The target was a MazG-like nucleotide pyrophosphohydrolase from unclassified Caudoviricetes, with the sequence: MAVNFSTDDILDLRDLAETAREASAILEDDEQDESEKEDAKETLEALASMLSDMGYSVEALEEDAVADELQSIGNNYECTLIAESHFQSYCEELCEDLGYLPKDLPAFLSNNINWSGVADDLKDDYNEVELDGETYFIRSF

The starting design was a 74-residue minibinder with the sequence: SPLKGLTPEQRQAMIIQTREQVAHAEVLVADAIEAVKDGKRRGAPEEEQAKNNGWHFRLSSYLDYKQKMLKALQ

This is the structural model for those sequences.
Amino acid sequence: MAVNFSTDDILDLRDLAETAREASAILEDDEQDESEKEDAKETLEALASMLSDMGYSVEALEEDAVADELQSIGNNYECTLIAESHFQSYCEELCEDLGYLPKDLPAFLSNNINWSGVADDLKDDYNEVELDGETYFIRSF
Amino acid sequence: SPLKGLTPEQRQAMIIQTREQVAHAEVLVADAIEAVKDGKRRGAPEEEQAKNNGWHFRLSSYLDYKQKMLKALQ
């Protein structure tokens, strides 16, 4: 049975790196039972598959390889995975962060912004990846 | 990849757009830095300081991404 990942709308690759380190520790612990080791293996394989979607090839079961790559990407490039179902809301927040929405915008304008169109245009900056059957977006390089 | 398959005209247009995005983000990063400093100076509530730190982080990440894109375009 695959290990459950967080159901949060926003994930951080550095948190996933910690998850990978915990899974690796389970595999190296002779006192862990086979069910726990199989769950840990599935976790590492799911994360390695996600890294492959991003263009990174790692040996899933090599000690710390998955964790180190996730940490490196999250520290040096982009750390945020955005669930597909949350992407439009994320784009709205991004526009607010960037100051593209005046604070005194009248309701008849703010209520009629084509946010799905905005999200579609902004997707050009993102790669689509899969983790545990769920689709996420992360910025491309 | 947003950079793959661009014509010379598309590449030049993207360079111009990306430069504008970088300049815009640089101003906002400076504003976020001042918000973080102001919150620390005032001893603002933990929630406000966390919000300021998050805003600074998200803007800095955006700026870094656009700077790398600009370098790859040139």

All structures and outcomes described here were predicted computationally, and none was measured.

The first candidate carried R58Y, replacing an arginine in the binder's second helix that formed a salt bridge with target D97. In this variant, the predicted interaction was greatly weakened. No reliable bound arrangement emerged, but the loss of a positive charge facing an acidic residue was a plausible cause.

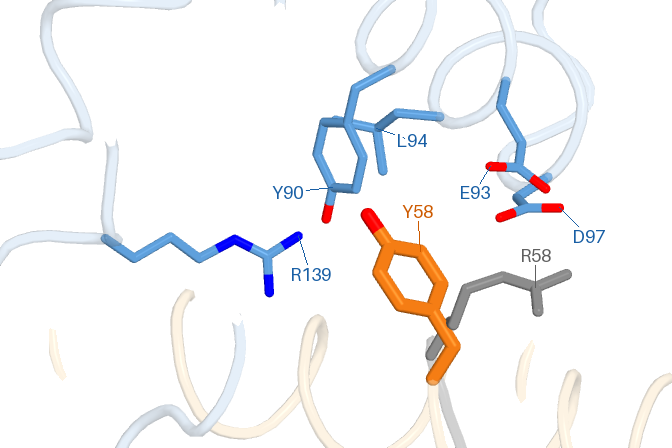
R58Y laid onto the earlier design's pose near target Y90, E93, L94 and D97, with the old side chain gray, the new one orange and target residues blue. These views use one predicted model apiece and draw its polar contacts as dashes; a bond that most other predictions lack is treated as absent in the text.

H24E altered a first-helix histidine that hydrogen-bonded to the backbone of target L98 and lay against Y100. Where this mutation was made, modelled affinity was roughly preserved, and the starting design was retained. The binder adopted another pose, with E24 touching and hydrogen-bonding to target Y77, so new contacts may have compensated for the old.

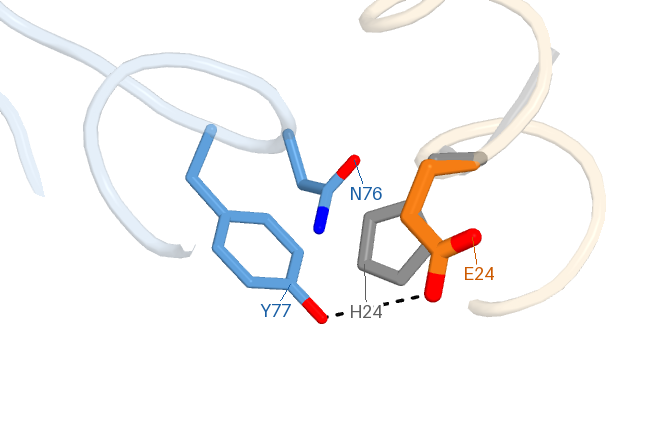
H24E near target N76 and Y77, with the old binder laid onto the new pose.

L28R+L59H replaced a first-helix leucine resting on target L98 and a second-helix leucine resting on target D97. Given these mutations, expected binding was diminished. In an altered pose, both new residues hydrogen-bonded to the backbone of target F141, and R28 met target Y77. Polar side chains may have suited the original site less well, although neither mutation was tested alone.

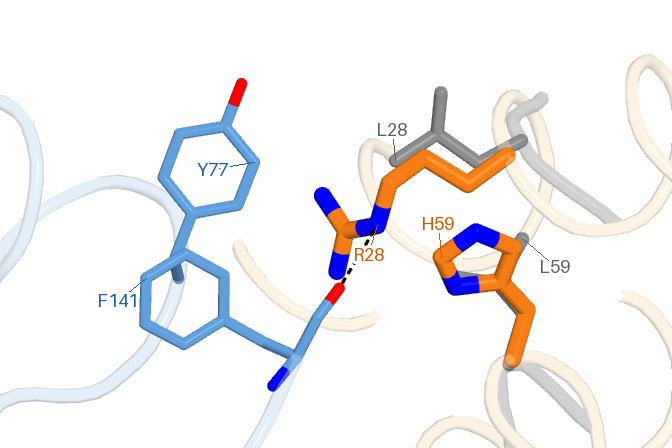
L28R+L59H near target Y77 and F141, with the old binder laid onto the new pose.

Y65K exchanged a second-helix tyrosine that nestled among target D125, R139, S140 and F141 and hydrogen-bonded to the S140 backbone. Next to the starting design, this variant was predicted to bind far worse. It could not be placed with confidence, perhaps because a flexible lysine lacked the broad packing surface of the ring.

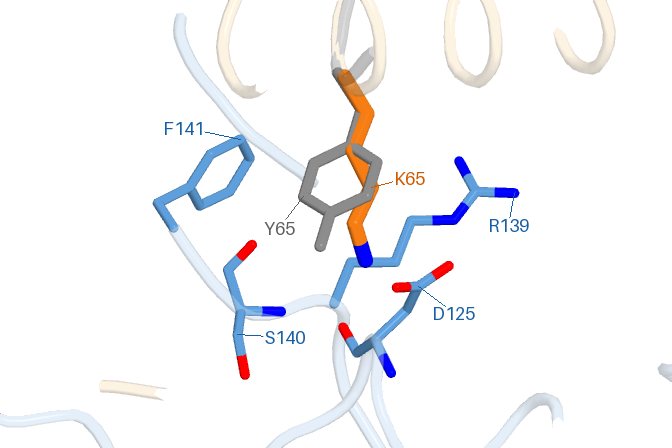
Y65K on the earlier design's pose, beside target D125, R139, S140 and F141.

S61Y+K66Q changed the second helix, where S61 grazed target R139 and K66 formed a salt bridge with target D125. The computed outcome was a steep decline in binding, with no dependable pose. Crowding by the tyrosine, loss of the charge pair, or both could have been responsible.

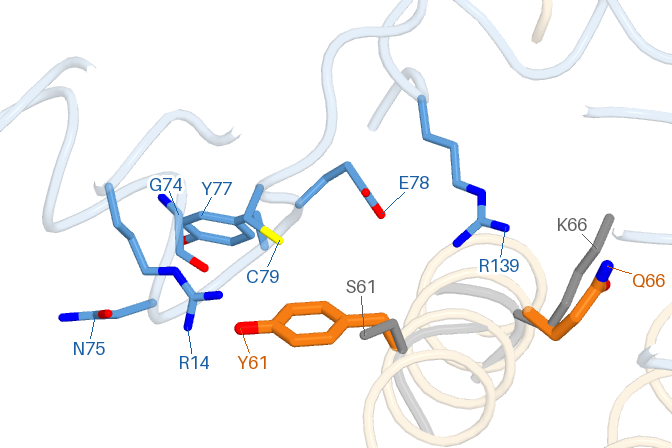
S61Y+K66Q on the earlier design's pose, with target residues including N75, Y77, E78 and R139.

R58P+K66R replaced the binder residues that formed salt bridges with target D97 and D125, respectively. With both applied, predicted binding was sharply reduced, and the binder's placement became uncertain. Proline removed a charge and tends to disrupt helices, which made it the likelier cause, but the pair did not isolate its effect.

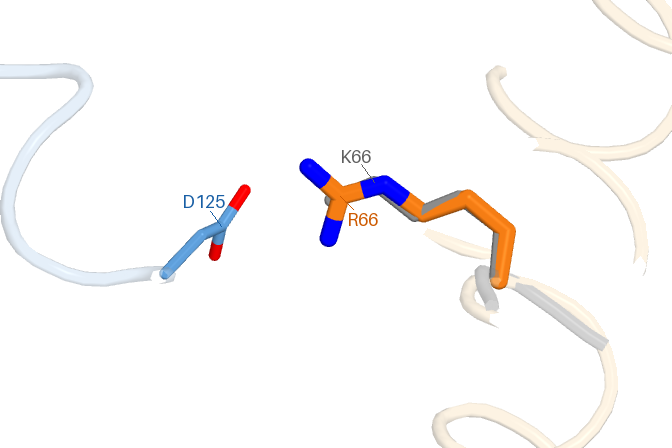
K66R on the earlier design's pose, beside target D125.

S60T added a methyl group to a second-helix residue that had no consistent contact with the target. In this variant, the modelled interaction was strengthened, and it became the best design so far. T60 made no lasting contact either. Elsewhere, binder F57 settled against target I10 and T80 and binder R58 against target Y90, while binder W55 lost its hydrogen bond to the target D97 backbone. The benefit therefore seemed indirect, possibly a subtle change in how the helix sat.

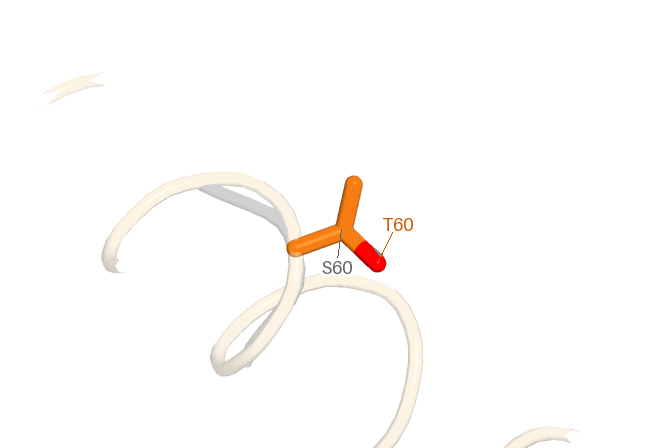
S60T, with the old binder laid onto the new pose and no target residue near enough to draw.

On this new background, D64L removed a second-helix aspartate lying near the similarly charged target E78. With that substitution, predicted affinity fell steeply. L64 found no steady partner, and although binder S61 gained a hydrogen bond to target E78, binder P2 and L59 lost contact with target F141 and L98, respectively. The hydrogen bond from binder Y65 to target S140 also disappeared. These losses may have outweighed any relief of repulsion, though their cause was unclear.

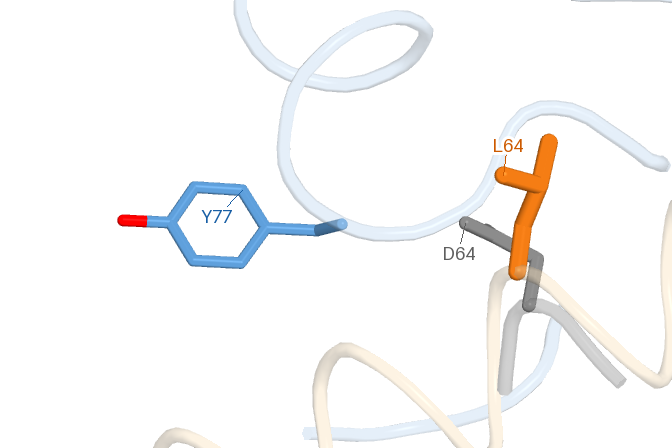
D64L beside target Y77.

L28K+L59Y replaced binder leucines that both touched target L98, with L59 also reaching D97. Given this pair, binding was expected to be much poorer, and no convincing complex was obtained. Together with L28R+L59H, the result suggested that at least one leucine was needed for a close nonpolar fit around target L98.

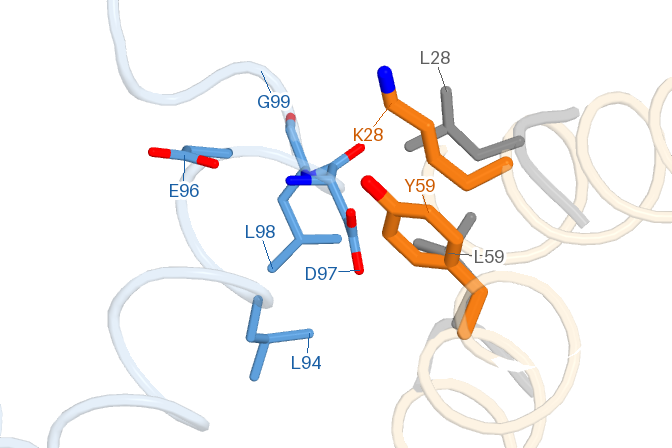
L28K+L59Y on the earlier design's pose, with target residues including L94, D97 and L98.

P2E altered a proline in the binder's N-terminal loop that leaned on target F141. Compared with the best design so far, the variant was predicted to bind worse. E2 lacked that contact and lay close to target D125, so it probably traded useful packing for repulsion between carboxylates.

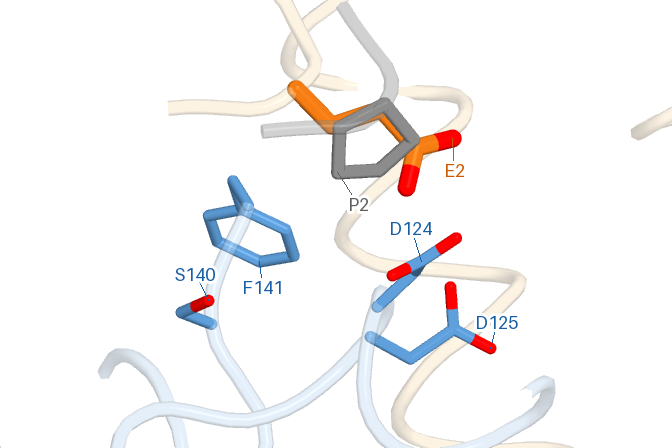
P2E beside target D124, D125, S140 and F141.

W55R+Y62F changed two aromatic residues of the second helix, W55 lying against target D97 and Y62 against target L94 and L98. The computed outcome was an improvement in binding, and both mutations were carried forward with S60T. Each new side chain kept the same partners. Arginine may have suited the acidic surroundings, and phenylalanine, lacking the hydroxyl, the leucine patch, but their contributions could not be separated.

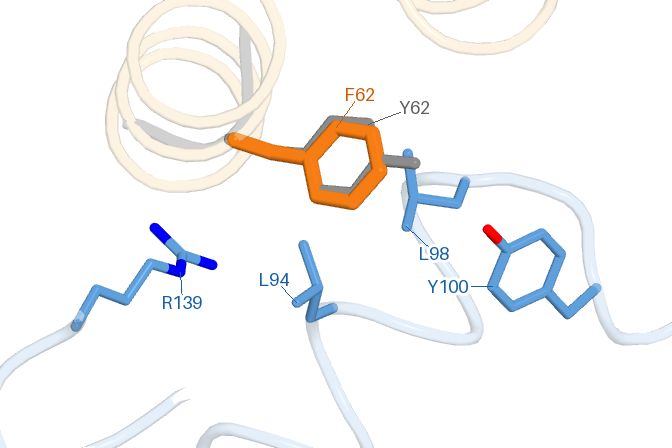
Y62F beside target L94, L98, Y100 and R139.

R55F+S61N replaced the binder's new arginine, which touched target D97, and the serine whose backbone hydrogen-bonded to target R139. With these applied, modelled binding was greatly reduced. Those contacts survived and N61 added a hydrogen bond to target T80, but binder F57 parted from T80 and binder A72 from target F141. Asparagine may have competed with F57, or the lost positive charge may have mattered.

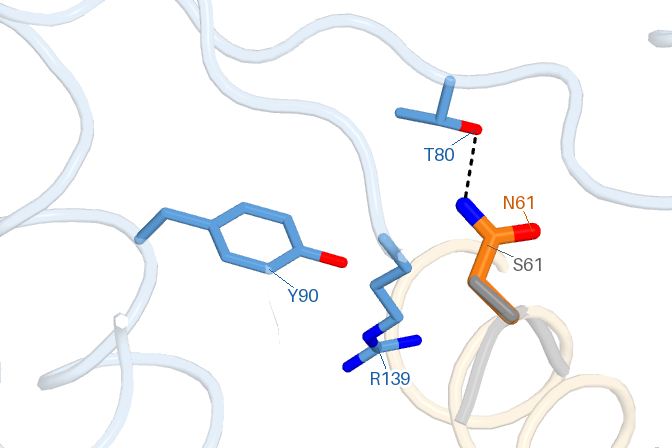
S61N beside target T80, Y90 and R139.

P2L+F62P altered the loop proline next to target F141 and the helical phenylalanine covering target L94 and L98. In this candidate, the predicted interaction was severely weakened. The binder was repositioned, with L2 against target Y90, E93 and L94 and its backbone hydrogen-bonded to E93 and D97, while P62 had no regular contact. Losing the ring and distorting the helix was a plausible explanation, though P2L could also have contributed.

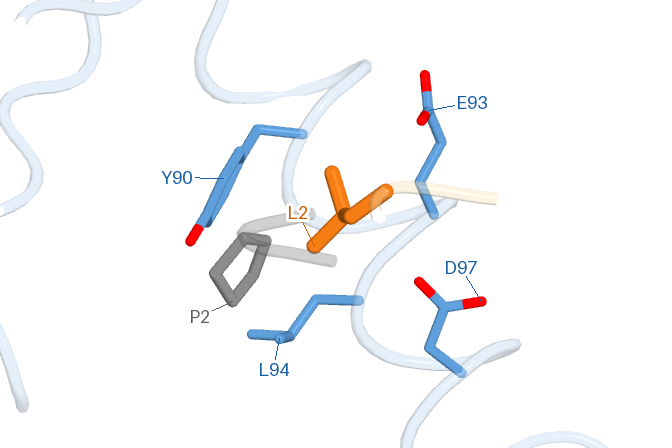
P2L near target Y90, E93, L94 and D97, with the old binder laid onto the new pose.

F57L shrank the second-helix side chain that rested on target I10 and T80. Where it was made, computed affinity dropped. L57 only brushed I10, and binder Y65 lost its hydrogen bond to target S140, although binder S61 gained one to target R139. Leucine apparently could not span the surface that the ring had covered.

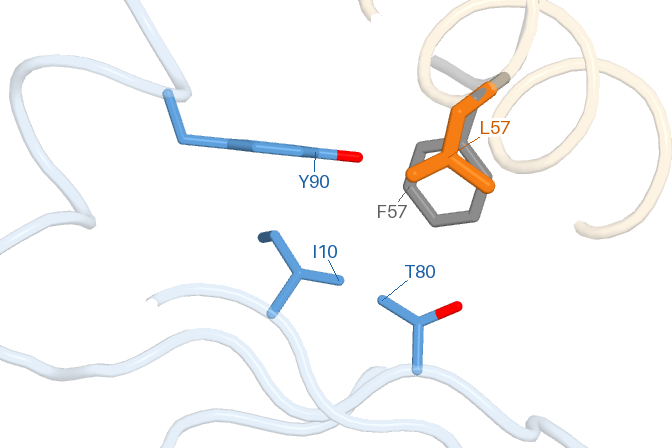
F57L beside target I10, T80 and Y90.

R58H replaced an arginine that by then lay along target Y90, E93 and L94 and formed salt bridges with E93 and D97. Given histidine here, expected binding was diminished. H58 still touched Y90 and E93 and hydrogen-bonded to D97, but the salt bridges and the L94 contact were gone. As with R58Y, a largely neutral ring seemed a poor substitute for a long, positive side chain.

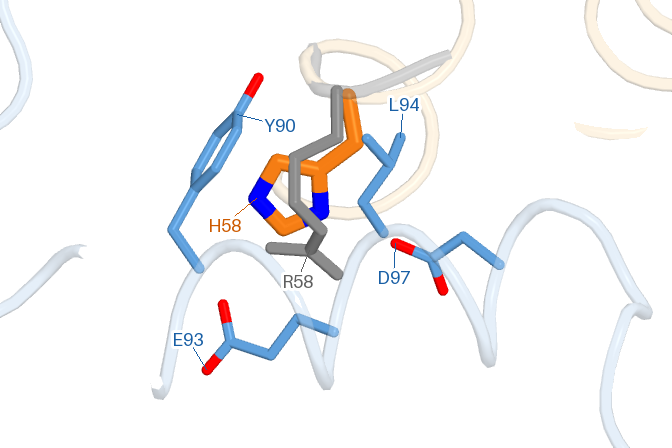
R58H beside target Y90, E93, L94 and D97.

F62I put a branched aliphatic residue in place of the ring contacting target L94 and L98. Relative to the best design so far, this variant was modelled as binding far worse. I62 reached only L94, binder H24 lost its hydrogen bond to the target L98 backbone, and binder P2 left target F141. A new hydrogen bond from binder S61 to target R139 and the separation of binder D64 from target E78 did not compensate. A ring covering both leucines probably helped to seat the wider interface.

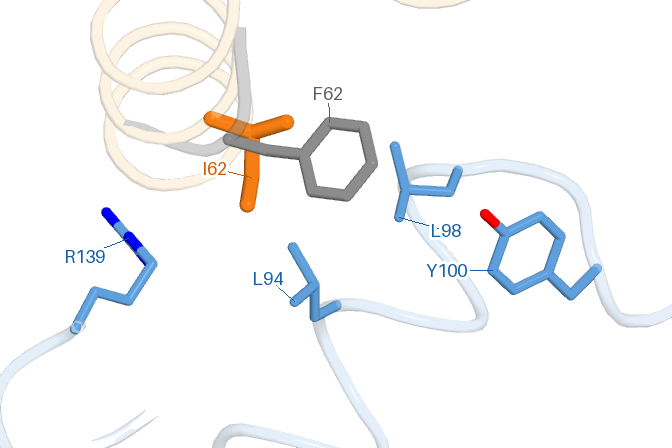
F62I beside target L94, L98, Y100 and R139.

P2K introduced a positive charge at the loop position adjoining target F141. The predicted result was improved binding, and this candidate became the best design so far. K2 retained the F141 contact and formed a salt bridge with target D125, while binder M69 also came against F141. The contrast with P2E pointed to charge complementarity as the reason.

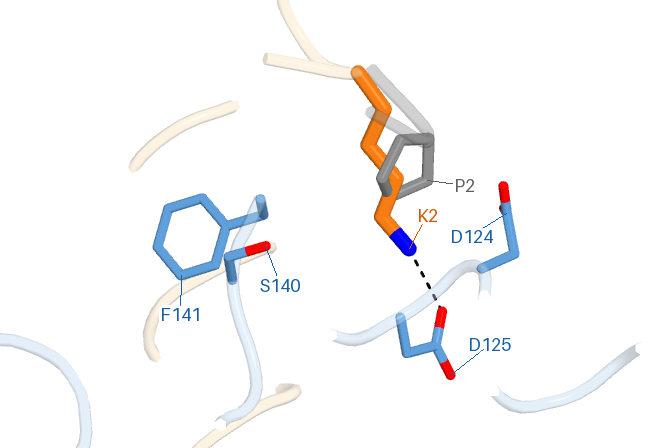
P2K beside target D124, D125, S140 and F141.

F57D placed a short acidic side chain where the binder's ring met target I10 and T80. With it applied, computed binding was reduced, and F57 was retained. D57 did not engage the target consistently, although binder S61 gained a hydrogen bond to target R139. As with F57L, lost packing was the likely cause.

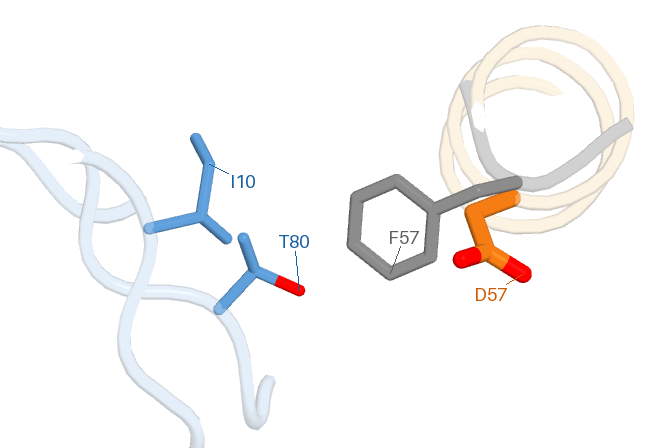
F57D beside target I10 and T80.

The best design overall, P2K+W55R+S60T+Y62F, had a confidently modelled interface and was predicted to bind far better than the starting design. Its sequence was: SKLKGLTPEQRQAMIIQTREQVAHAEVLVADAIEAVKDGKRRGAPEEEQAKNNGRHFRLTSFLDYKQKMLKALQ

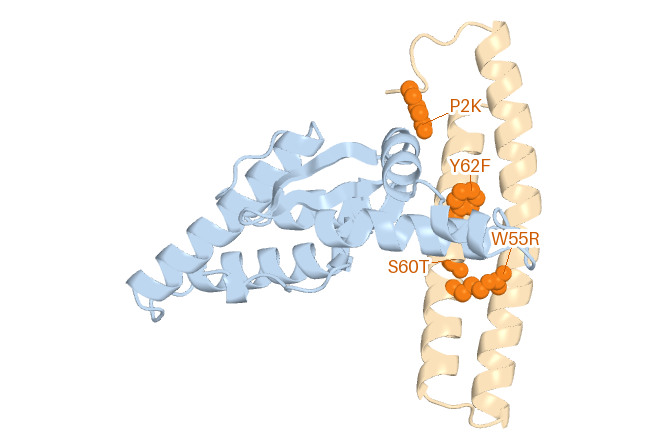
The final complex, with the target pale blue, the binder pale orange and side chains that differ from the start as orange spheres.

The predictions favored an interface carried mainly by the binder's second helix, with aromatic side chains at position 57 against target I10 and T80, at 62 against target L94 and L98, and at 65 beside target D125 and R139 to F141. They also favored long, positive side chains facing acidic ones, notably binder R58 at target E93 and D97 and binder K2 at target D125. Threonine at binder position 60 helped without a steady contact, whereas support for binder L28, R55, L59 and K66 came only from combined mutations.

The predictions disfavored replacing those aromatic rings with nonaromatic side chains, removing the arginine at 58 or placing an acid at 2, and both candidates with a proline in the second helix fared badly. Replacing binder D64 with leucine was also costly despite the nearby like charge, and new hydrogen bonds from position 61 never made up for packing lost elsewhere.